Engineer: The target is the oxalurate catabolism protein HpxZ from Alphaproteobacteria.

Target sequence: MELNNPETLRQVEACSDLYERALAENDVQVLDDLFWNGPEVVRYGVGENLYGAEEIAAFRRSRKGGSPPRRNLRRTITAIGNESAVVSLEFQREGSDRIGRQMQTWIRTDNGWKILAAHVSLMAARPETERPAL

Starting minibinder: NVEALVNYYMNKFEDAIGFDPEFVDKPVQKLLKKFRRKLRKIFEKGKPEEAEALYEEYMRKYREIAKR

This is the structural model for those sequences.
Amino acid sequence: MELNNPETLRQVEACSDLYERALAENDVQVLDDLFWNGPEVVRYGVGENLYGAEEIAAFRRSRKGGSPPRRNLRRTITAIGNESAVVSLEFQREGSDRIGRQMQTWIRTDNGWKILAAHVSLMAARPETERPAL
Amino acid sequence: NVEALVNYYMNKFEDAIGFDPEFVDKPVQKLLKKFRRKLRKIFEKGKPEEAEALYEEYMRKYREIAKR
């Protein structure tokens, strides 16, 4: 097992860049194309669990808007051989005090790299963050 | 502090609606901006007792958007 082969890292980084650009622009066709087009793909969002390409595409089309502006704070790519990778990303939405996390598993297919699994979560506010005193 | 109180209510609201930070309807984005602005105003005016009523008002507005 080879980790972080440079060519594989470069390919996945380009795909991750494309995803982040498409997300920021709400380019639904590019986003749909980047997900694996079969029943095996899974996306866990903050408020939904989506199984298969059809549910993911329907969810995206049910939302009339995209990602609010956000800043990407850190990205880590781990390539596994030349056929899979994990992209892990921390982000912060404009105006939010919470850090978001996006983790994606990418696989190499005959039609290019595709997302096979995706998870998005928001960190809870720290427990000792001030509550209003009354 | 005003910003801590605003964030407290914004986070509470987002958690209640199952907010997905990657795919947000434009009416919901506008609603969140208005809610944040009004929360800041009531805390800046020293009227924190109005926050719960404002939260319930905005939750009702969200439910109207979500019915579509």

Analyst: All structures and effects described here are computed, not measured by experiment.

Engineer: What does Asn11→Glu do in the binder's first helix?

Analyst: It is predicted to diminish binding. Asn11 hydrogen-bonds to target Asp97 and Arg98. Glutamate still touches Arg98 and reaches target Ala124 and the Ala125 backbone, but loses both original bonds. A neutral amide, able to donate hydrogen bonds, probably suits the acidic Asp97 better.

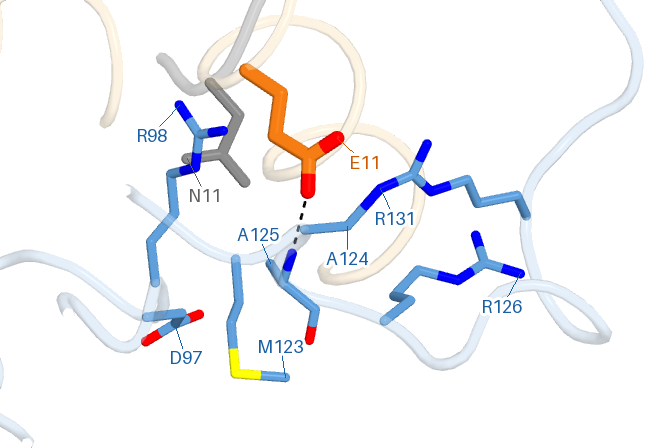
Asn11→Glu, with the old side chain gray, the new one orange and target residues blue, including Asp97, Arg98 and Ala125. Dashes in these pictures mark polar contacts in a single prediction; the text counts only contacts that most of the models share.

Engineer: And Glu14→Arg, further along that helix?

Analyst: The modelled interaction gets much weaker. Glu14 forms salt bridges with target Arg93 and Arg98, whereas the mutant cannot be placed reliably. A positive charge here likely turns attraction into repulsion.

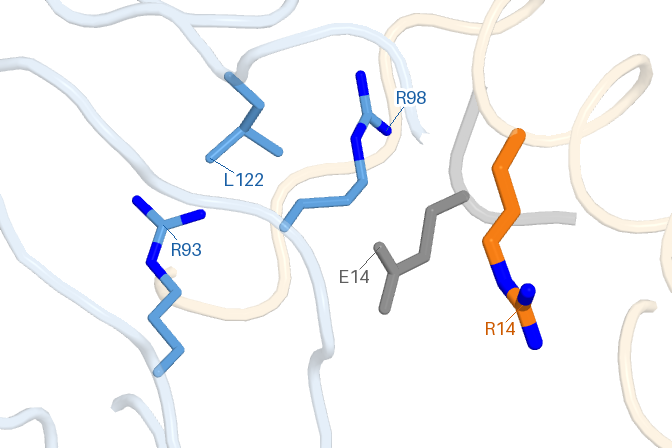
Glu14→Arg beside target Arg93, Arg98 and Leu122.

Engineer: What about Glu14→Tyr?

Analyst: This is a far poorer predicted binder, also without a dependable bound arrangement. Neutral tyrosine cannot form the salt bridges, which suggests that losing the negative charge is costly even without repulsion, though bulk may contribute.

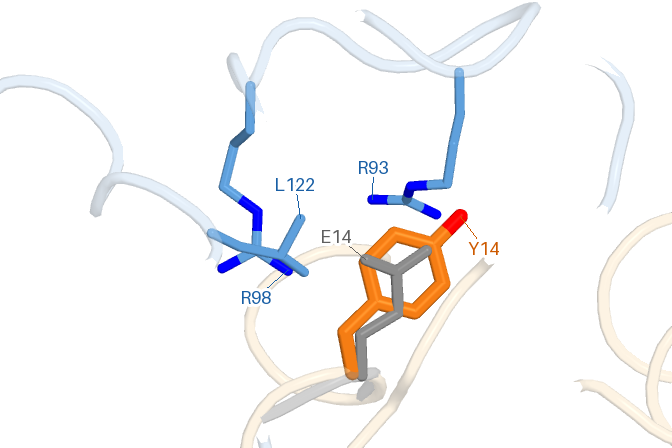
Glu14→Tyr laid onto the earlier design's pose, with target Arg93, Arg98 and Leu122.

Engineer: How does Phe23→Tyr fare, in the loop after that helix?

Analyst: Predicted binding is essentially unchanged. Both rings lie against target Arg43, Phe59, Arg60 and Arg63. Tyrosine adds a hydrogen bond to Arg60 but loses target Leu23 and Leu31, so gain and loss may cancel. The starting design remains the current lead.

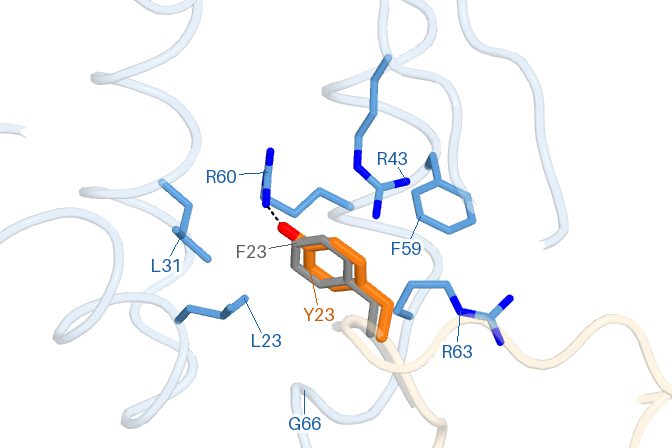
Phe23→Tyr among target Leu23, Leu31, Arg43, Phe59, Arg60 and Arg63.

Engineer: And Phe19→His in the same loop?

Analyst: The modelled interaction stays about level, and the replacement is not kept. Phenylalanine rests against target Arg93, while histidine only grazes target Val46 and Arg63. Binder Pro21 picks up contact with Arg93, perhaps compensating.

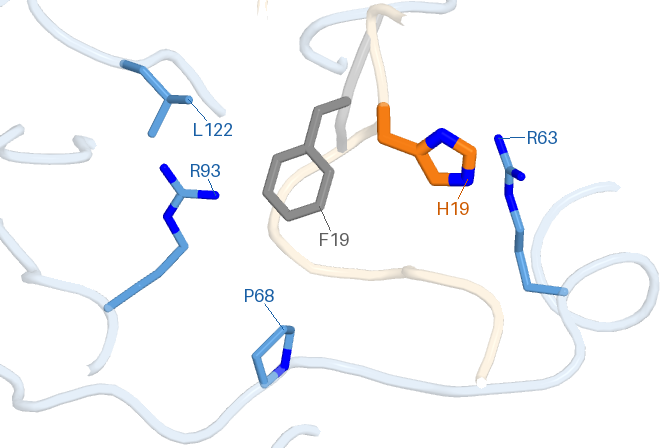
Phe19→His near target Arg63, Pro68, Arg93 and Leu122.

Engineer: What happens with Glu14→Asp?

Analyst: It is a poorer predicted binder. Aspartate keeps the salt bridge to target Arg93 but not to Arg98, which also loses its hydrogen bond from binder Asn11. The setback is smaller than with arginine or tyrosine, suggesting that charge does part of the job and glutamate's reach completes it.

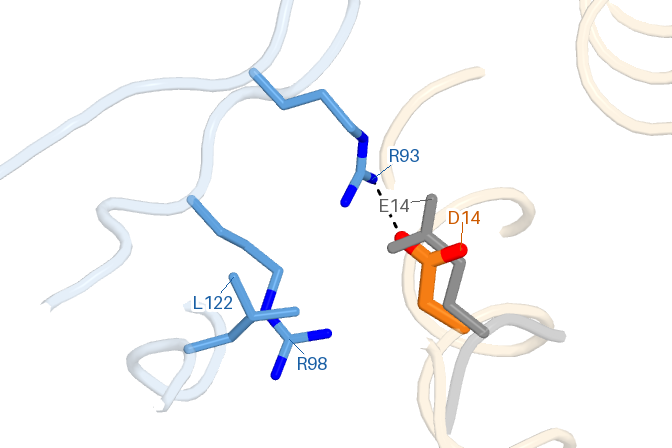
Glu14→Asp with target Arg93, Arg98 and Leu122.

Engineer: How about Leu5→Gln, early in the first helix?

Analyst: Predicted binding holds steady, so leucine stays. Either side chain lies against target Pro132, a contact that apparently tolerates a polar residue of similar size.

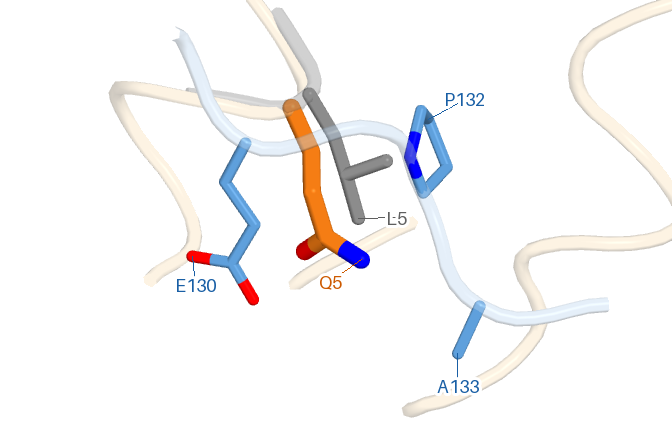
Leu5→Gln near target Glu130, Pro132 and Ala133.

Engineer: What does Asp25→Ser do at the end of the binder's loop?

Analyst: It is predicted to boost binding, and this mutant becomes the current lead. Aspartate touches target Arg63 and hydrogen-bonds to the Lys64 backbone, while serine only brushes that stretch. Elsewhere, binder Leu5 gains target Leu134 and binder Gln29 gains target Pro68, although binder Glu22 and Phe23 lose some packing. A small, neutral residue may let the binder settle differently, but the contacts offer no clear explanation.

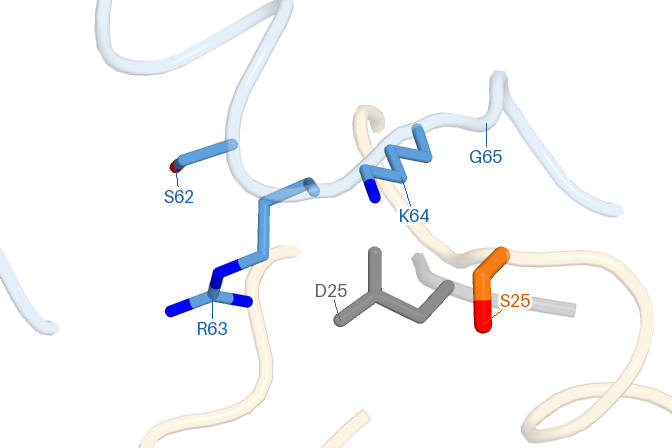
Asp25→Ser alongside target Ser62, Arg63, Lys64 and Gly65.

Engineer: And next door, Val24→Trp?

Analyst: The modelled interaction gets weaker than in the current lead. Valine pairs its backbone with target Gly66 and touches Pro68. Tryptophan keeps both and adds target Gly65 and Ser67, but binder Ala4 loses target Pro132 and binder Gln29 loses Pro68. Accommodating the large ring may disturb the fit elsewhere.

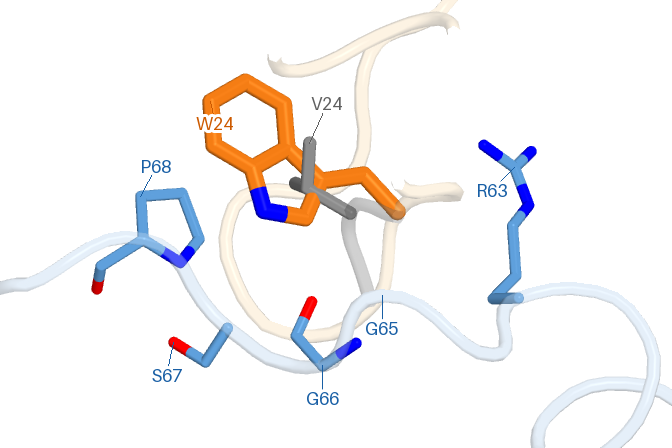
Val24→Trp beside target Gly65, Gly66, Ser67 and Pro68.

Engineer: What about Glu22→Lys, in the middle of the loop?

Analyst: That is predicted to diminish binding sharply. Glu22 forms salt bridges with target Arg43 and Arg70, hydrogen-bonds to target Tyr19 and touches target Leu23. With lysine, no trustworthy complex emerges, probably because a positive group now faces those arginines.

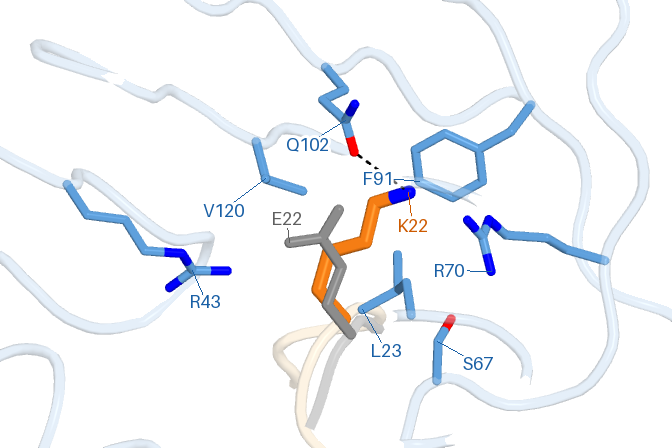
Glu22→Lys among target Leu23, Arg43, Ser67 and Arg70.

Engineer: And Glu22→Arg?

Analyst: It too is a far poorer predicted binder, with an uncertain placement. Arginine offers more hydrogen-bond donors than lysine, but the target's arginines need an acceptor. Both results point to a site that favors a carboxylate.

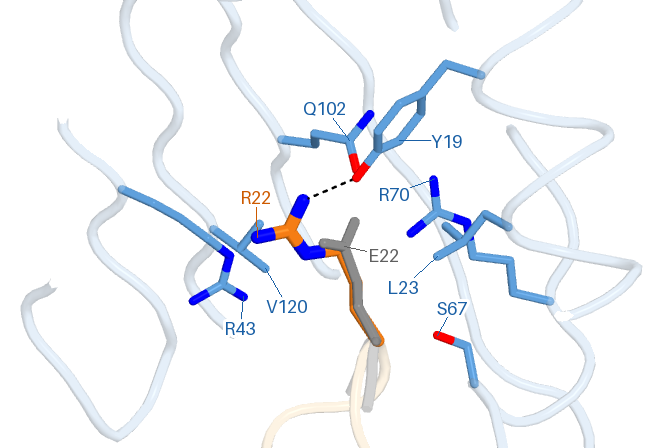
Glu22→Arg among target Tyr19, Arg43, Arg70 and Gln102.

Engineer: How does Asn7→Arg fare in the first helix?

Analyst: The modelled interaction gets far weaker. In the current lead, Asn7 touches and hydrogen-bonds to target Asp97. Arginine makes a salt bridge there, which looks favorable, while binder Asn11 loses its hydrogen bond to target Arg98. The long, positive side chain may upset that neighboring network, though the contacts hardly account for so large a drop.

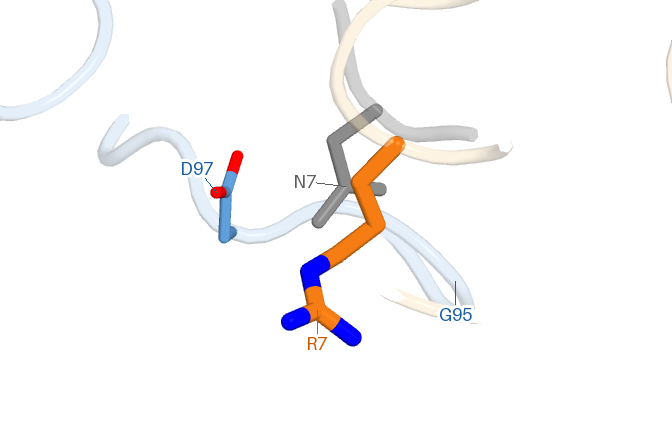
Asn7→Arg near target Gly95 and Asp97.

Engineer: What follows from Pro21→Phe in the loop?

Analyst: Binding is predicted to diminish greatly. Proline nestles against hydrophobic target residues Val46, Phe91, Val120 and Leu122, and the mutant has no reliable docking position. Phenylalanine is hydrophobic too, but may be too large, and it removes a backbone restraint that could shape the loop.

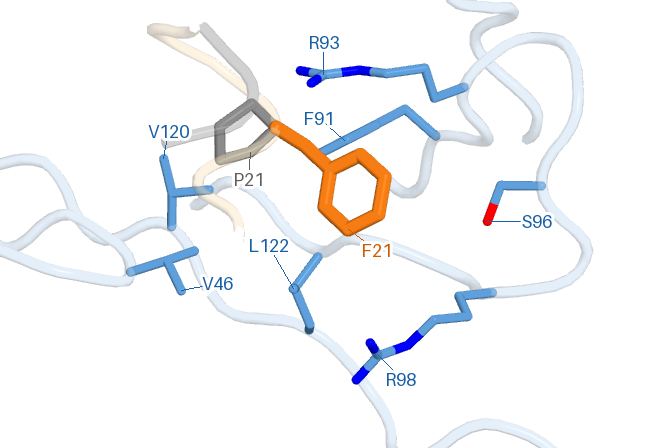
Pro21→Phe among target Val46, Phe91, Val120 and Leu122.

Engineer: And Pro48→Ala, in the binder's third helix?

Analyst: It makes little difference to predicted binding and is not carried forward. Alanine retains contact with target Leu134 but loses a backbone hydrogen bond to target Arg131, which seems dispensable.

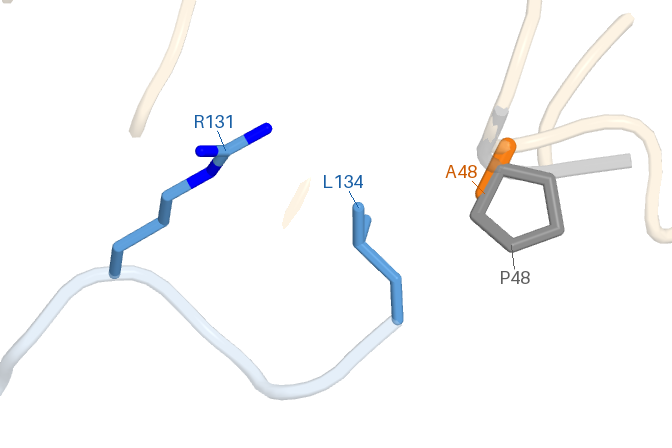
Pro48→Ala near target Arg131 and Leu134.

Engineer: What does Ser25→Leu do?

Analyst: It gives a poorer predicted binder. Leucine presses against target Arg63, which serine only skims, and binder Gln29 gains a hydrogen bond to the target Gly65 backbone. Those gains do not explain the decline. Since serine outperforms both aspartate and leucine, small size may be what matters.

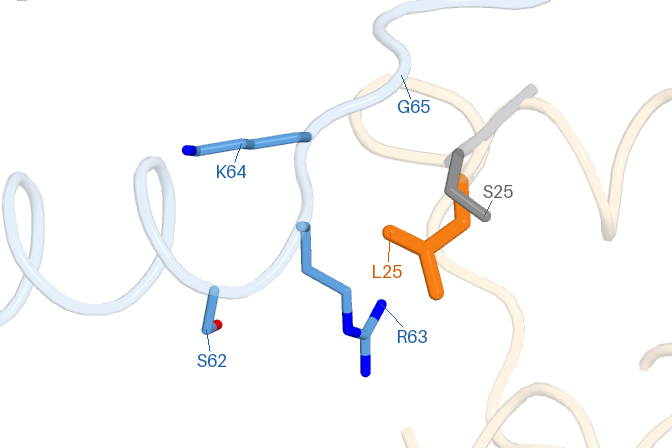
Ser25→Leu alongside target Ser62, Arg63, Lys64 and Gly65.

Engineer: How about Phe23→Met?

Analyst: The modelled interaction gets stronger, so Met23 joins Ser25 in the current lead. Methionine touches the same target residues as the ring, Arg43, Phe59, Arg60 and Arg63, while binder Glu22 regains target Val120. A flexible hydrophobic chain may fit here more easily than either aromatic ring and leave its neighbor better seated.

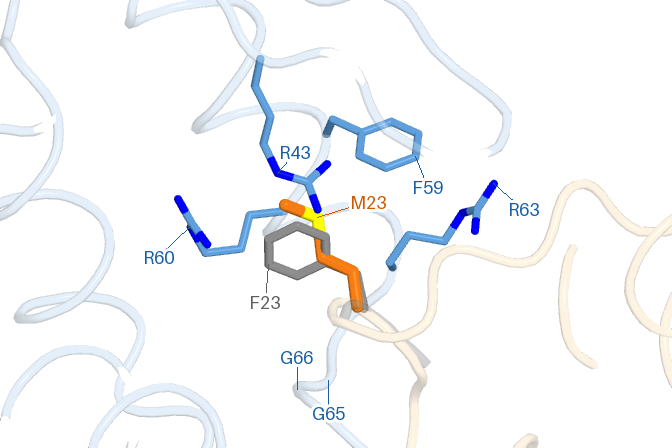
Phe23→Met among target Arg43, Phe59, Arg60 and Arg63.

Engineer: And Gln29→Leu, in the binder's second helix?

Analyst: This mutant is a better predicted binder and becomes the current lead. Glutamine lies against target Pro68, whereas leucine meets Gly65. Binder Glu22, Ser25 and Lys26 gain contact with target Gln102, Arg63 and Lys64, respectively, although other contacts go, including binder Pro21 with target Val46. Leucine may supply a useful nonpolar surface for the target's glycine-containing loop.

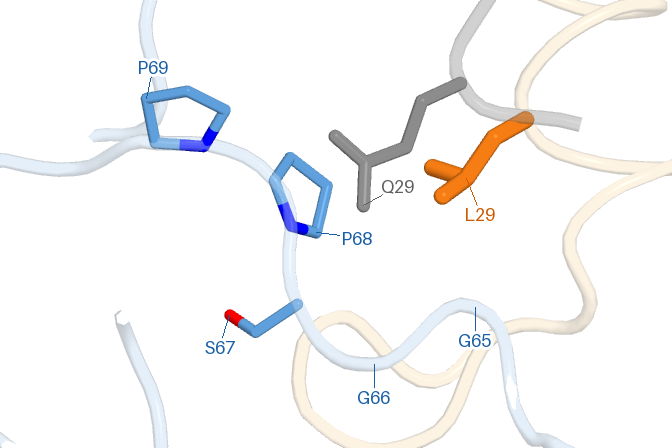
Gln29→Leu beside the target stretch from Gly65 to Pro69.

Engineer: What happens with Val24→His?

Analyst: The replacement is predicted to diminish binding. Backbone hydrogen bonds to target Gly65 and Gly66 persist, but binder Pro21 loses its bond to target Ser67, and binder Lys26 loses target Lys64. As with tryptophan, a ring may support the surrounding loop less well than compact, branched valine.

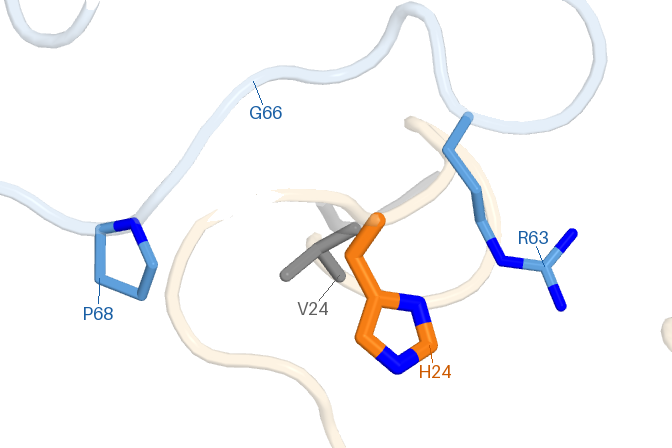
Val24→His near target Arg63, Gly66 and Pro68.

Engineer: And Asn1→Ser, at the binder's amino terminus?

Analyst: The modelled interaction is about as strong as before, so the current lead stands. Neither residue makes lasting contact with the target. Binder Met23 gains a backbone hydrogen bond to target Arg63, without evident benefit.

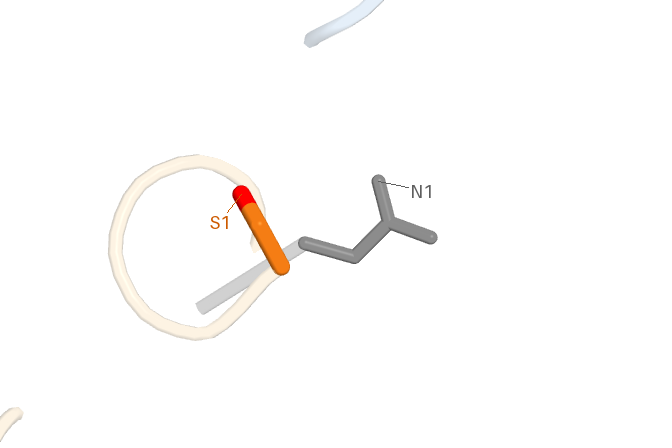
Asn1→Ser, with no target residue close enough to be drawn.

Engineer: Which design comes out best overall?

Analyst: The one carrying Phe23→Met + Asp25→Ser + Gln29→Leu. It is a far better predicted binder than the start, and its interface is modelled with confidence.

Final sequence: NVEALVNYYMNKFEDAIGFDPEMVSKPVLKLLKKFRRKLRKIFEKGKPEEAEALYEEYMRKYREIAKR

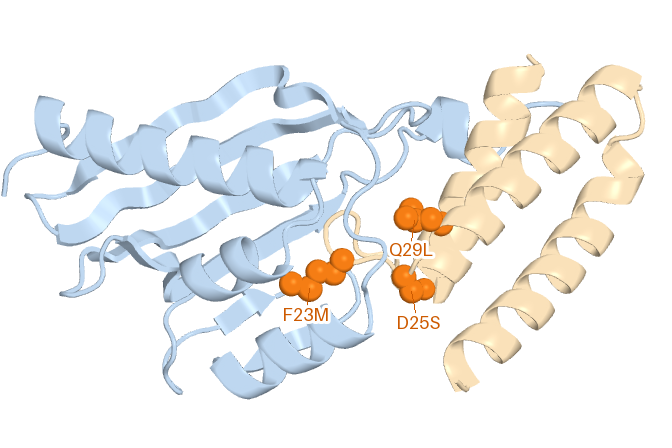
The final complex, with the target pale blue, the binder pale orange and side chains that differ from the start as orange spheres.

Engineer: So what does this target want from a binder?

Analyst: The predictions favor glutamates facing its arginines: binder Glu14 for target Arg93 and Arg98, and binder Glu22 for target Arg43 and Arg70. Binder Asp15 and Asp20 add salt bridges, though no mutant tests them. Near target Asp97, the neutral amides of binder Asn7 and Asn11 do better than the charged alternatives tried.

For shape, they favor a binder with proline at 21 against the target's hydrophobic patch, flexible methionine at 23, compact valine at 24, small serine at 25 and nonpolar leucine at 29. Binder positions 1, 5, 19 and 48 each tolerate the one replacement tried.

They argue against positive charge at binder positions 7, 14 and 22, an acid at 11, a shorter acid or tyrosine at 14, and added bulk at 21, 24 or 25. A new local contact can accompany weaker predicted binding, so each side chain needs judging by how the whole interface responds.